Swaps at the interface of a minibinder and a DUF427 domain

A surface on which nonpolar side chains lie beside charged ones poses two problems: a binder must cover the former, and it must avoid cutting the latter off from water without supplying a partner. The site studied here, on a DUF427 domain-containing protein from Paracoccaceae, was of this kind, with alanine, valine, leucine and phenylalanine among several acidic residues and an arginine.

Target sequence: MASDIRIRKVPGRWVVRSDGAVLAETADALELEEDTLAPIILFPREDVAMAFLDAEGREDRALGTTQHFALVDASTTTPAVAWSVETPHADAARLAGHIAFDMRKVTVERL

Starting sequence of the 81-residue minibinder: MRRDERRRRRARAKAEAFMEWQVRRFDRRLDDRDERTLERFERELDQIKRRLAALIDREEAEERRDEYRDYLRERWERRRR

All structures and changes in binding were computed, and none was checked by experiment. Each trial made one or two swaps in the reference, the best design up to that point.

In the starting model, the binder's first helix laid Phe18 and Trp21 on a target surface running from Val22 to Ala24 and from Asp47 to Phe52, with salt bridges on either side. Its second helix met the target around Gly20, Phe52 and Ala74.

In the first trial, F18L+E44L gave a binder predicted to be weaker. Binder Phe18 had rested on target Ala49 and Phe52, whereas Glu44 only grazed target Val22. The variant could not be placed reliably, so loss of the aromatic ring was a plausible but unproven cause.

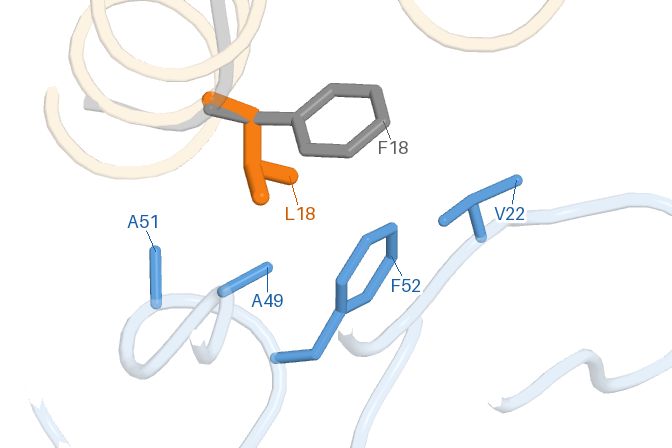
F18L near target Ala49 and Phe52, with the old side chain gray, the new one orange and target residues blue. Here and below, any dashes link polar atoms that lie close in one sampled model; a bond that most other predictions lack is treated as absent in the text.

After A17F+F18M, the predicted affinity was much lower. The pair put a ring at binder position 17, where alanine had just reached target Ala51, and substituted a flexible chain for the ring next door. No dependable model of the complex emerged to separate their effects.

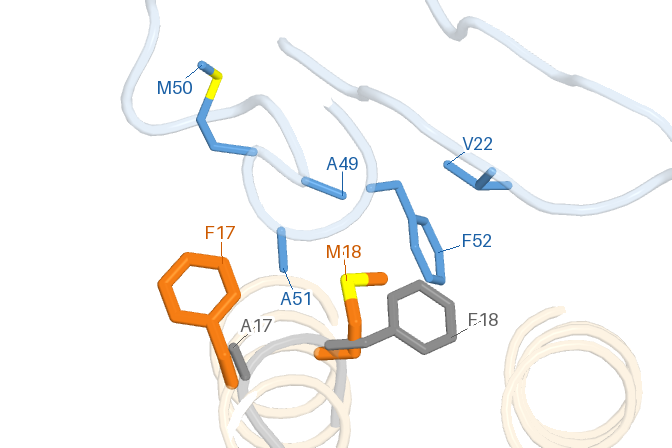
A17F+F18M beside target Ala49, Met50, Ala51 and Phe52.

A17W alone was likely to bind worse. The binding geometry was again uncertain, but since binder Phe18 was retained, the result suggested that the space beside target Ala51 could not accommodate a bulky ring.

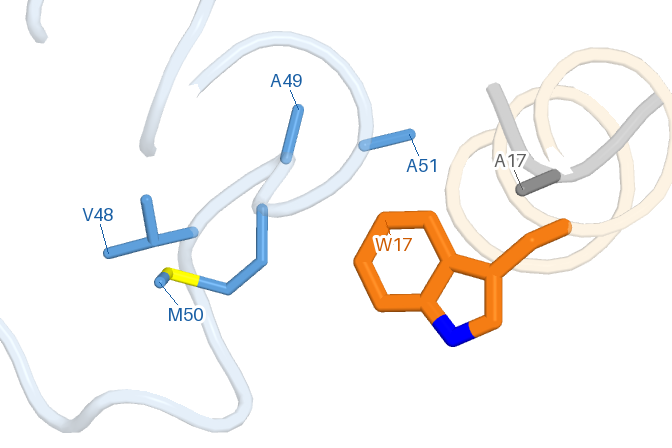
A17W beside target Val48, Ala49, Met50 and Ala51.

R28Q enhanced predicted binding and became the reference. Binder Arg28 had formed a salt bridge with target Asp47, which glutamine scarcely reached. Elsewhere, binder Lys14 gained contact with target Ala51, and binder Gln47 with target Ala21. The bridge was evidently dispensable, perhaps because exposed ion pairs compete with water, and the helices may have seated better without it.

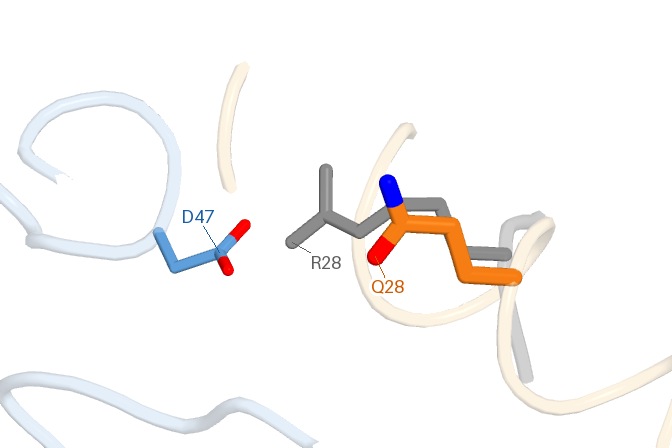
R28Q next to target Asp47.

Built into this reference, F18M+Q47F greatly loosened modelled binding. Binder Met18 touched target Ala51 and Phe52 but no longer Ala49, while Phe47 met the same target Gly20 and Ala21 as glutamine had. Binder Asp32 also lost its salt bridge with target Arg13, and binder Leu55 left target Phe52. Methionine may have filled the ring's place poorly, although either swap could have disturbed the fit.

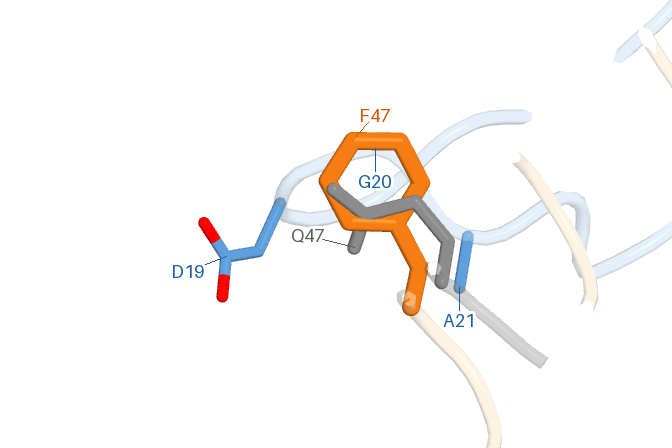
Q47F against target Asp19, Gly20 and Ala21.

Introducing R25Q+A54F was predicted to lower binding sharply. Binder Arg25 had both lain against target Val22 and paired with Glu25, and binder Ala54 had sat against target Asp73 and Ala74. Losing the charge or crowding the alanine's position might each have mattered, but there was no trustworthy complex to inspect.

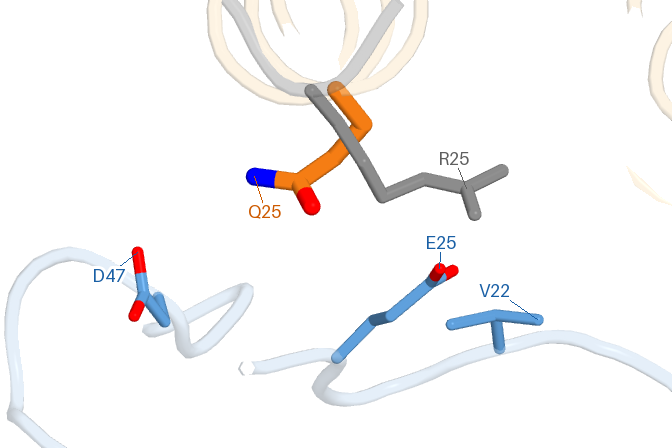
R25Q near target Val22, Glu25 and Asp47.

R29Q+A54D was predicted to be roughly equivalent to the reference and was not kept. At binder position 29, glutamine exchanged a salt bridge with target Glu25 for a hydrogen bond and removed a like-charge approach to target Arg13. Binder Asp54, however, brought a negative charge close to target Asp73. Relief of one repulsion may have been offset by the other.

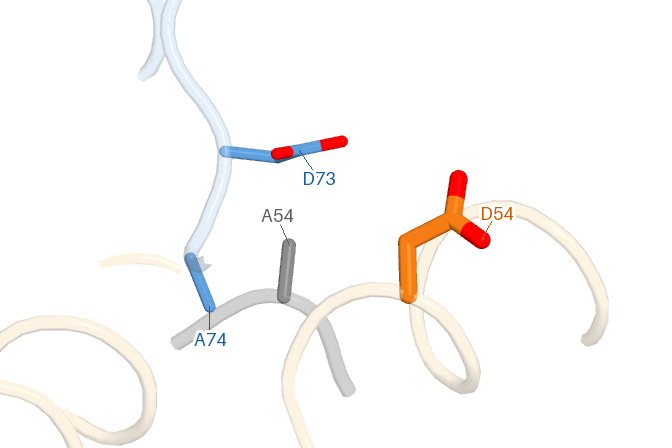
A54D beside target Asp73 and Ala74.

After Q47E, the computed affinity was lower. Binder Glu47 lay on target Gly20 and Ala21 just as glutamine had, so the contacts offered no explanation. An acid may have been less welcome beside a loop bearing target Asp19.

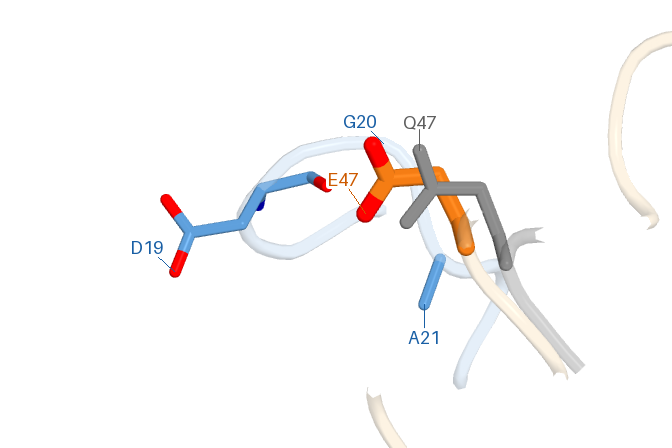
Q47E at target Asp19, Gly20 and Ala21.

F18N+L55R was likely to bind far worse. Both original binder residues had leaned on target Phe52, and their replacements could not be positioned with confidence. Offering an amide and a charged group to this nonpolar surface presumably sacrificed hydrophobic burial.

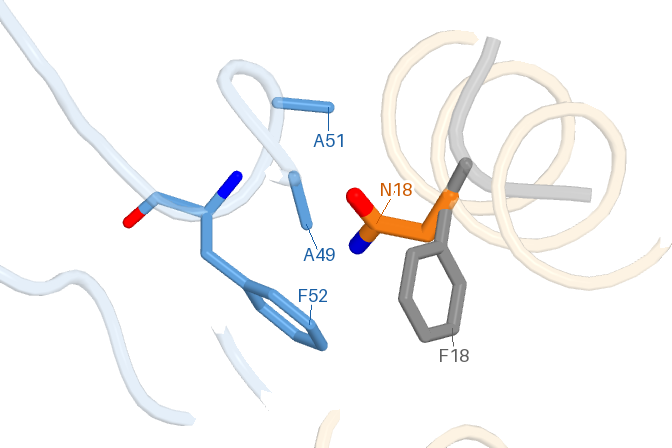
F18N near target Ala49, Ala51 and Phe52.

R51M+L55F boosted predicted binding greatly and became the reference. Binder Met51 gave up arginine's hydrogen bonds to target Ser18 but stayed against target Ala21 and Phe52. Binder Phe55 covered target Ala51 as well as the Phe52 that leucine had reached. Broader nonpolar coverage, without a charge to desolvate, probably suited this patch, though neither swap was tested alone.

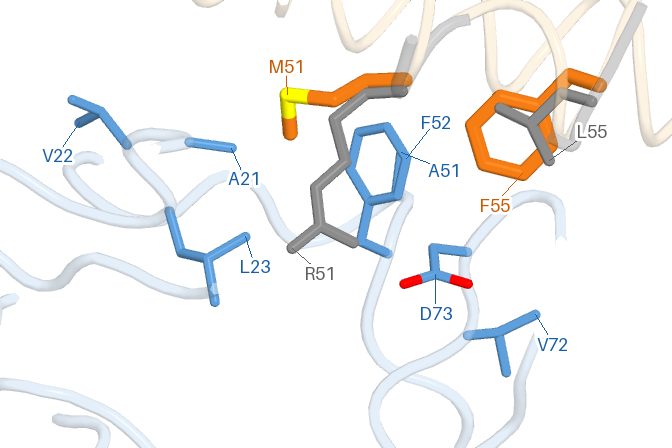
R51M+L55F around target Ala21, Ala51 and Phe52.

In that background, K14W severely weakened modelled binding. Binder Lys14 had touched target Ala51 and paired with target Asp54. Tryptophan instead met target Phe52, Asp73 and Ala74 and hydrogen-bonded to the backbone of Val72. The whole binder shifted, its Phe18 leaving target Ala49 and its Trp21 leaving target Ala24 and Asp47. The new contacts apparently could not repay the lost salt bridge and displaced core.

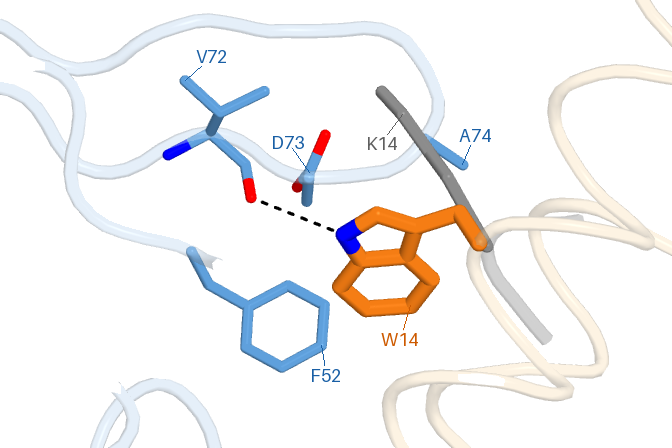
K14W with target Phe52, Val72, Asp73 and Ala74, the old binder laid onto the new pose.

Introducing Q28M+D32S lowered predicted binding. Binder Met28 was as marginal a neighbour of target Asp47 as glutamine had been, whereas binder Ser32 only brushed target Arg13, with which aspartate had formed a salt bridge. That loss seemed the likelier cause, although binder Lys14 also slipped off target Ala51.

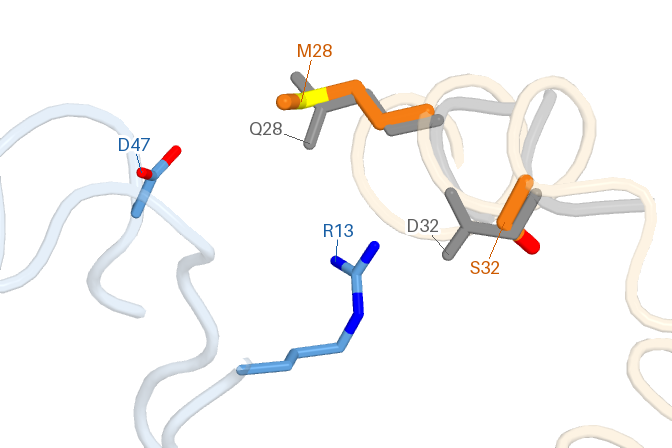
Q28M+D32S near target Asp47 and Arg13.

F18Y yielded an essentially equivalent binder in the prediction and was set aside. Tyrosine kept the contacts with target Ala49 and Phe52, suggesting that the ring mattered at this binder position and that a hydroxyl was tolerated.

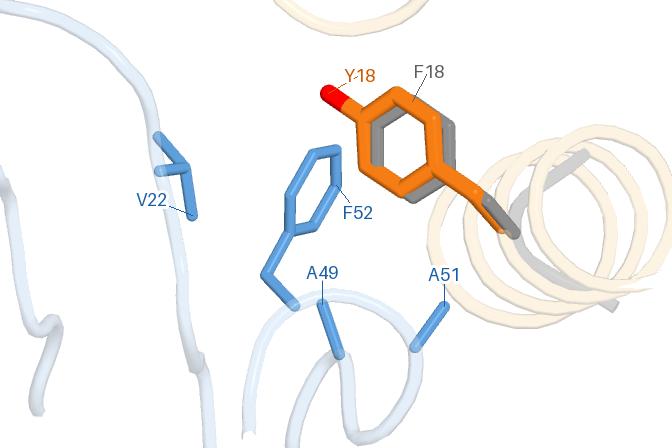
F18Y beside target Ala49, Ala51 and Phe52.

After Q47E+Y68F, the computed affinity was about the same, and the reference stood. Binder Glu47 again rested on target Gly20 and Ala21, and position 68, in the third helix, had no lasting target contact before or after. Either the earlier cost of glutamate depended on the background or Y68F masked it; the contacts did not show which.

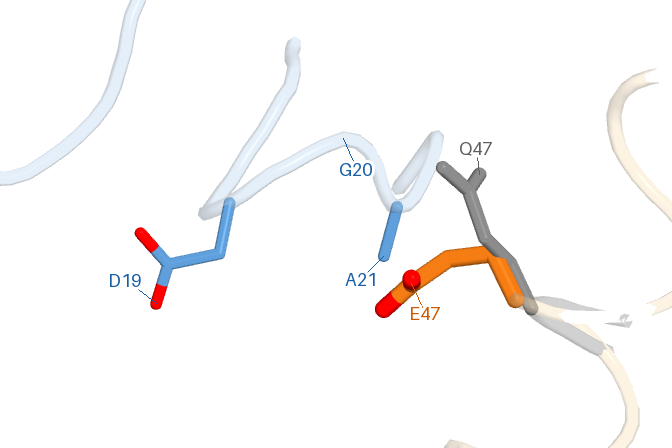
Q47E alongside target Asp19, Gly20 and Ala21.

W21H+R29Q was likely to bind much worse. Binder His21 still reached target Asp47, Val48 and Ala49, but lost tryptophan's contacts with Leu23 and Ala24 and its hydrogen bond to the Val48 backbone. Binder Gln29 again hydrogen-bonded to target Glu25 in place of a salt bridge. Since R29Q had appeared in a neutral pair, suspicion fell mainly on the smaller, more polar histidine.

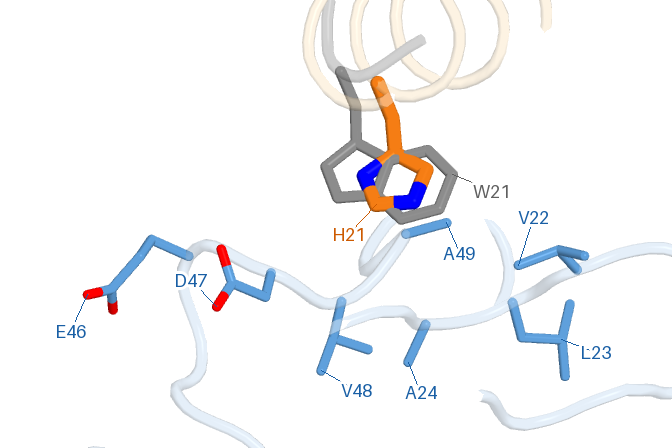
W21H among target Leu23, Ala24, Asp47, Val48 and Ala49.

F18L+R25W markedly reduced predicted binding. It removed both the binder's ring on target Ala49 and Phe52 and its arginine at target Val22 and Glu25. With no reliable placement, the damage could not be apportioned, though it echoed the earlier loss of each residue.

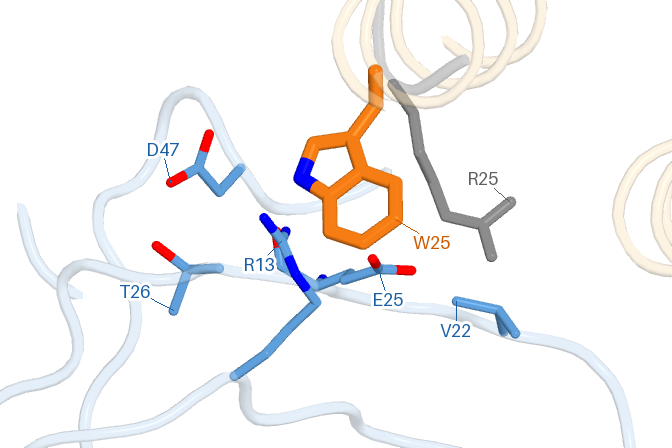
R25W near target Val22 and Glu25, the variant laid onto the earlier design's pose.

A17Q+A54V tightened modelled binding and became the reference. Binder Gln17 reached target Ala51, with which alanine had no steady contact, and binder Val54 added target Phe52 to its existing neighbours, Asp73 and Ala74. Modest enlargement may have filled gaps too small for the rings tried at both positions, although the credit could not be divided.

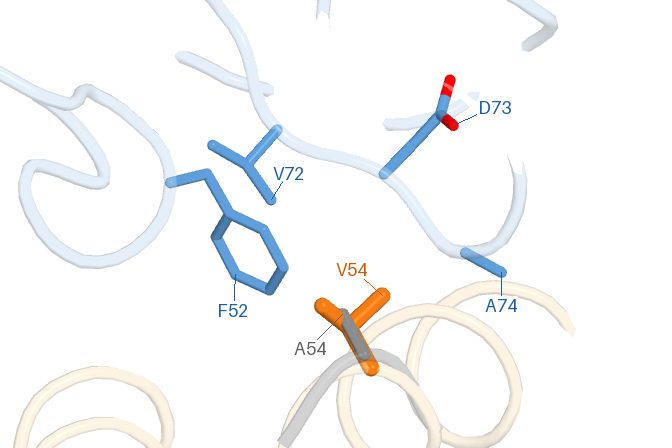
A54V against target Phe52, Asp73 and Ala74.

Introducing W21F left predicted binding largely intact, and the reference was retained. Binder Phe21 lost contact with target Val22 and a hydrogen bond, by then directed to the target Glu46 backbone, but still spanned Leu23, Ala24 and Asp47 to Ala49. Set beside the histidine variant, this implied that nonpolar coverage mattered more than the hydrogen bond.

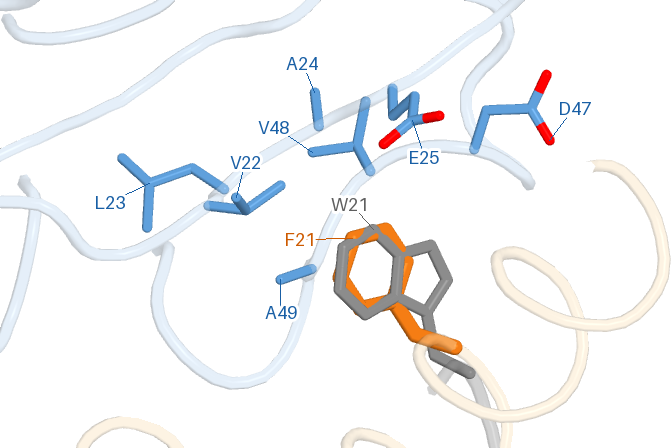
W21F among target Leu23, Ala24, Asp47, Val48 and Ala49.

The best design overall carried A17Q+R28Q+R51M+A54V+L55F. It was predicted to bind far better than the starting design, through a confidently modelled interface.

Final sequence: MRRDERRRRRARAKAEQFMEWQVRRFDQRLDDRDERTLERFERELDQIKRMLAVFIDREEAEERRDEYRDYLRERWERRRR

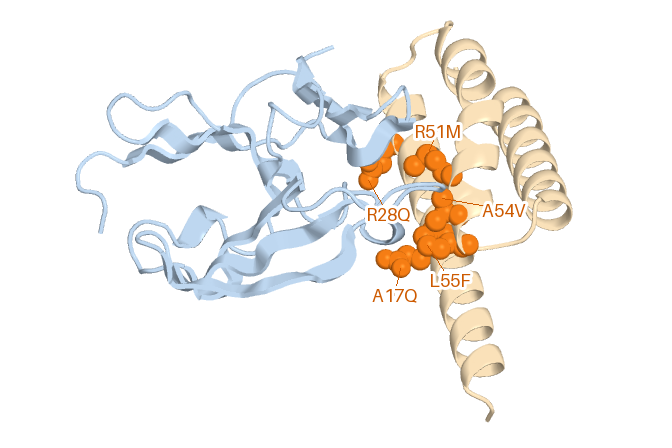
The final complex, with the target pale blue, the binder pale orange and side chains that differ from the start as orange spheres.

Taken together, the predictions favored an aromatic core on the binder's first helix: phenylalanine or tyrosine at 18, over target Ala49 and Phe52, and tryptophan or phenylalanine at 21, reaching target Leu23 and Ala24. On the second helix they favored nonpolar Met51, Val54 and Phe55 gathered around target Phe52. Slender or neutral side chains suited the margins, with glutamine at binder positions 17, 28 and 47.

The favored designs also kept binder Lys14, Arg25 and Asp32 paired with target Asp54, Glu25 and Arg13, respectively, whereas the salt bridge to target Asp47 was expendable. The predictions argued against bulky rings at binder positions 14 and 17 and, less directly because those swaps came in pairs, against rings at 25, 47 and 54, nonaromatic residues at 18, histidine at 21 and a charge at 55.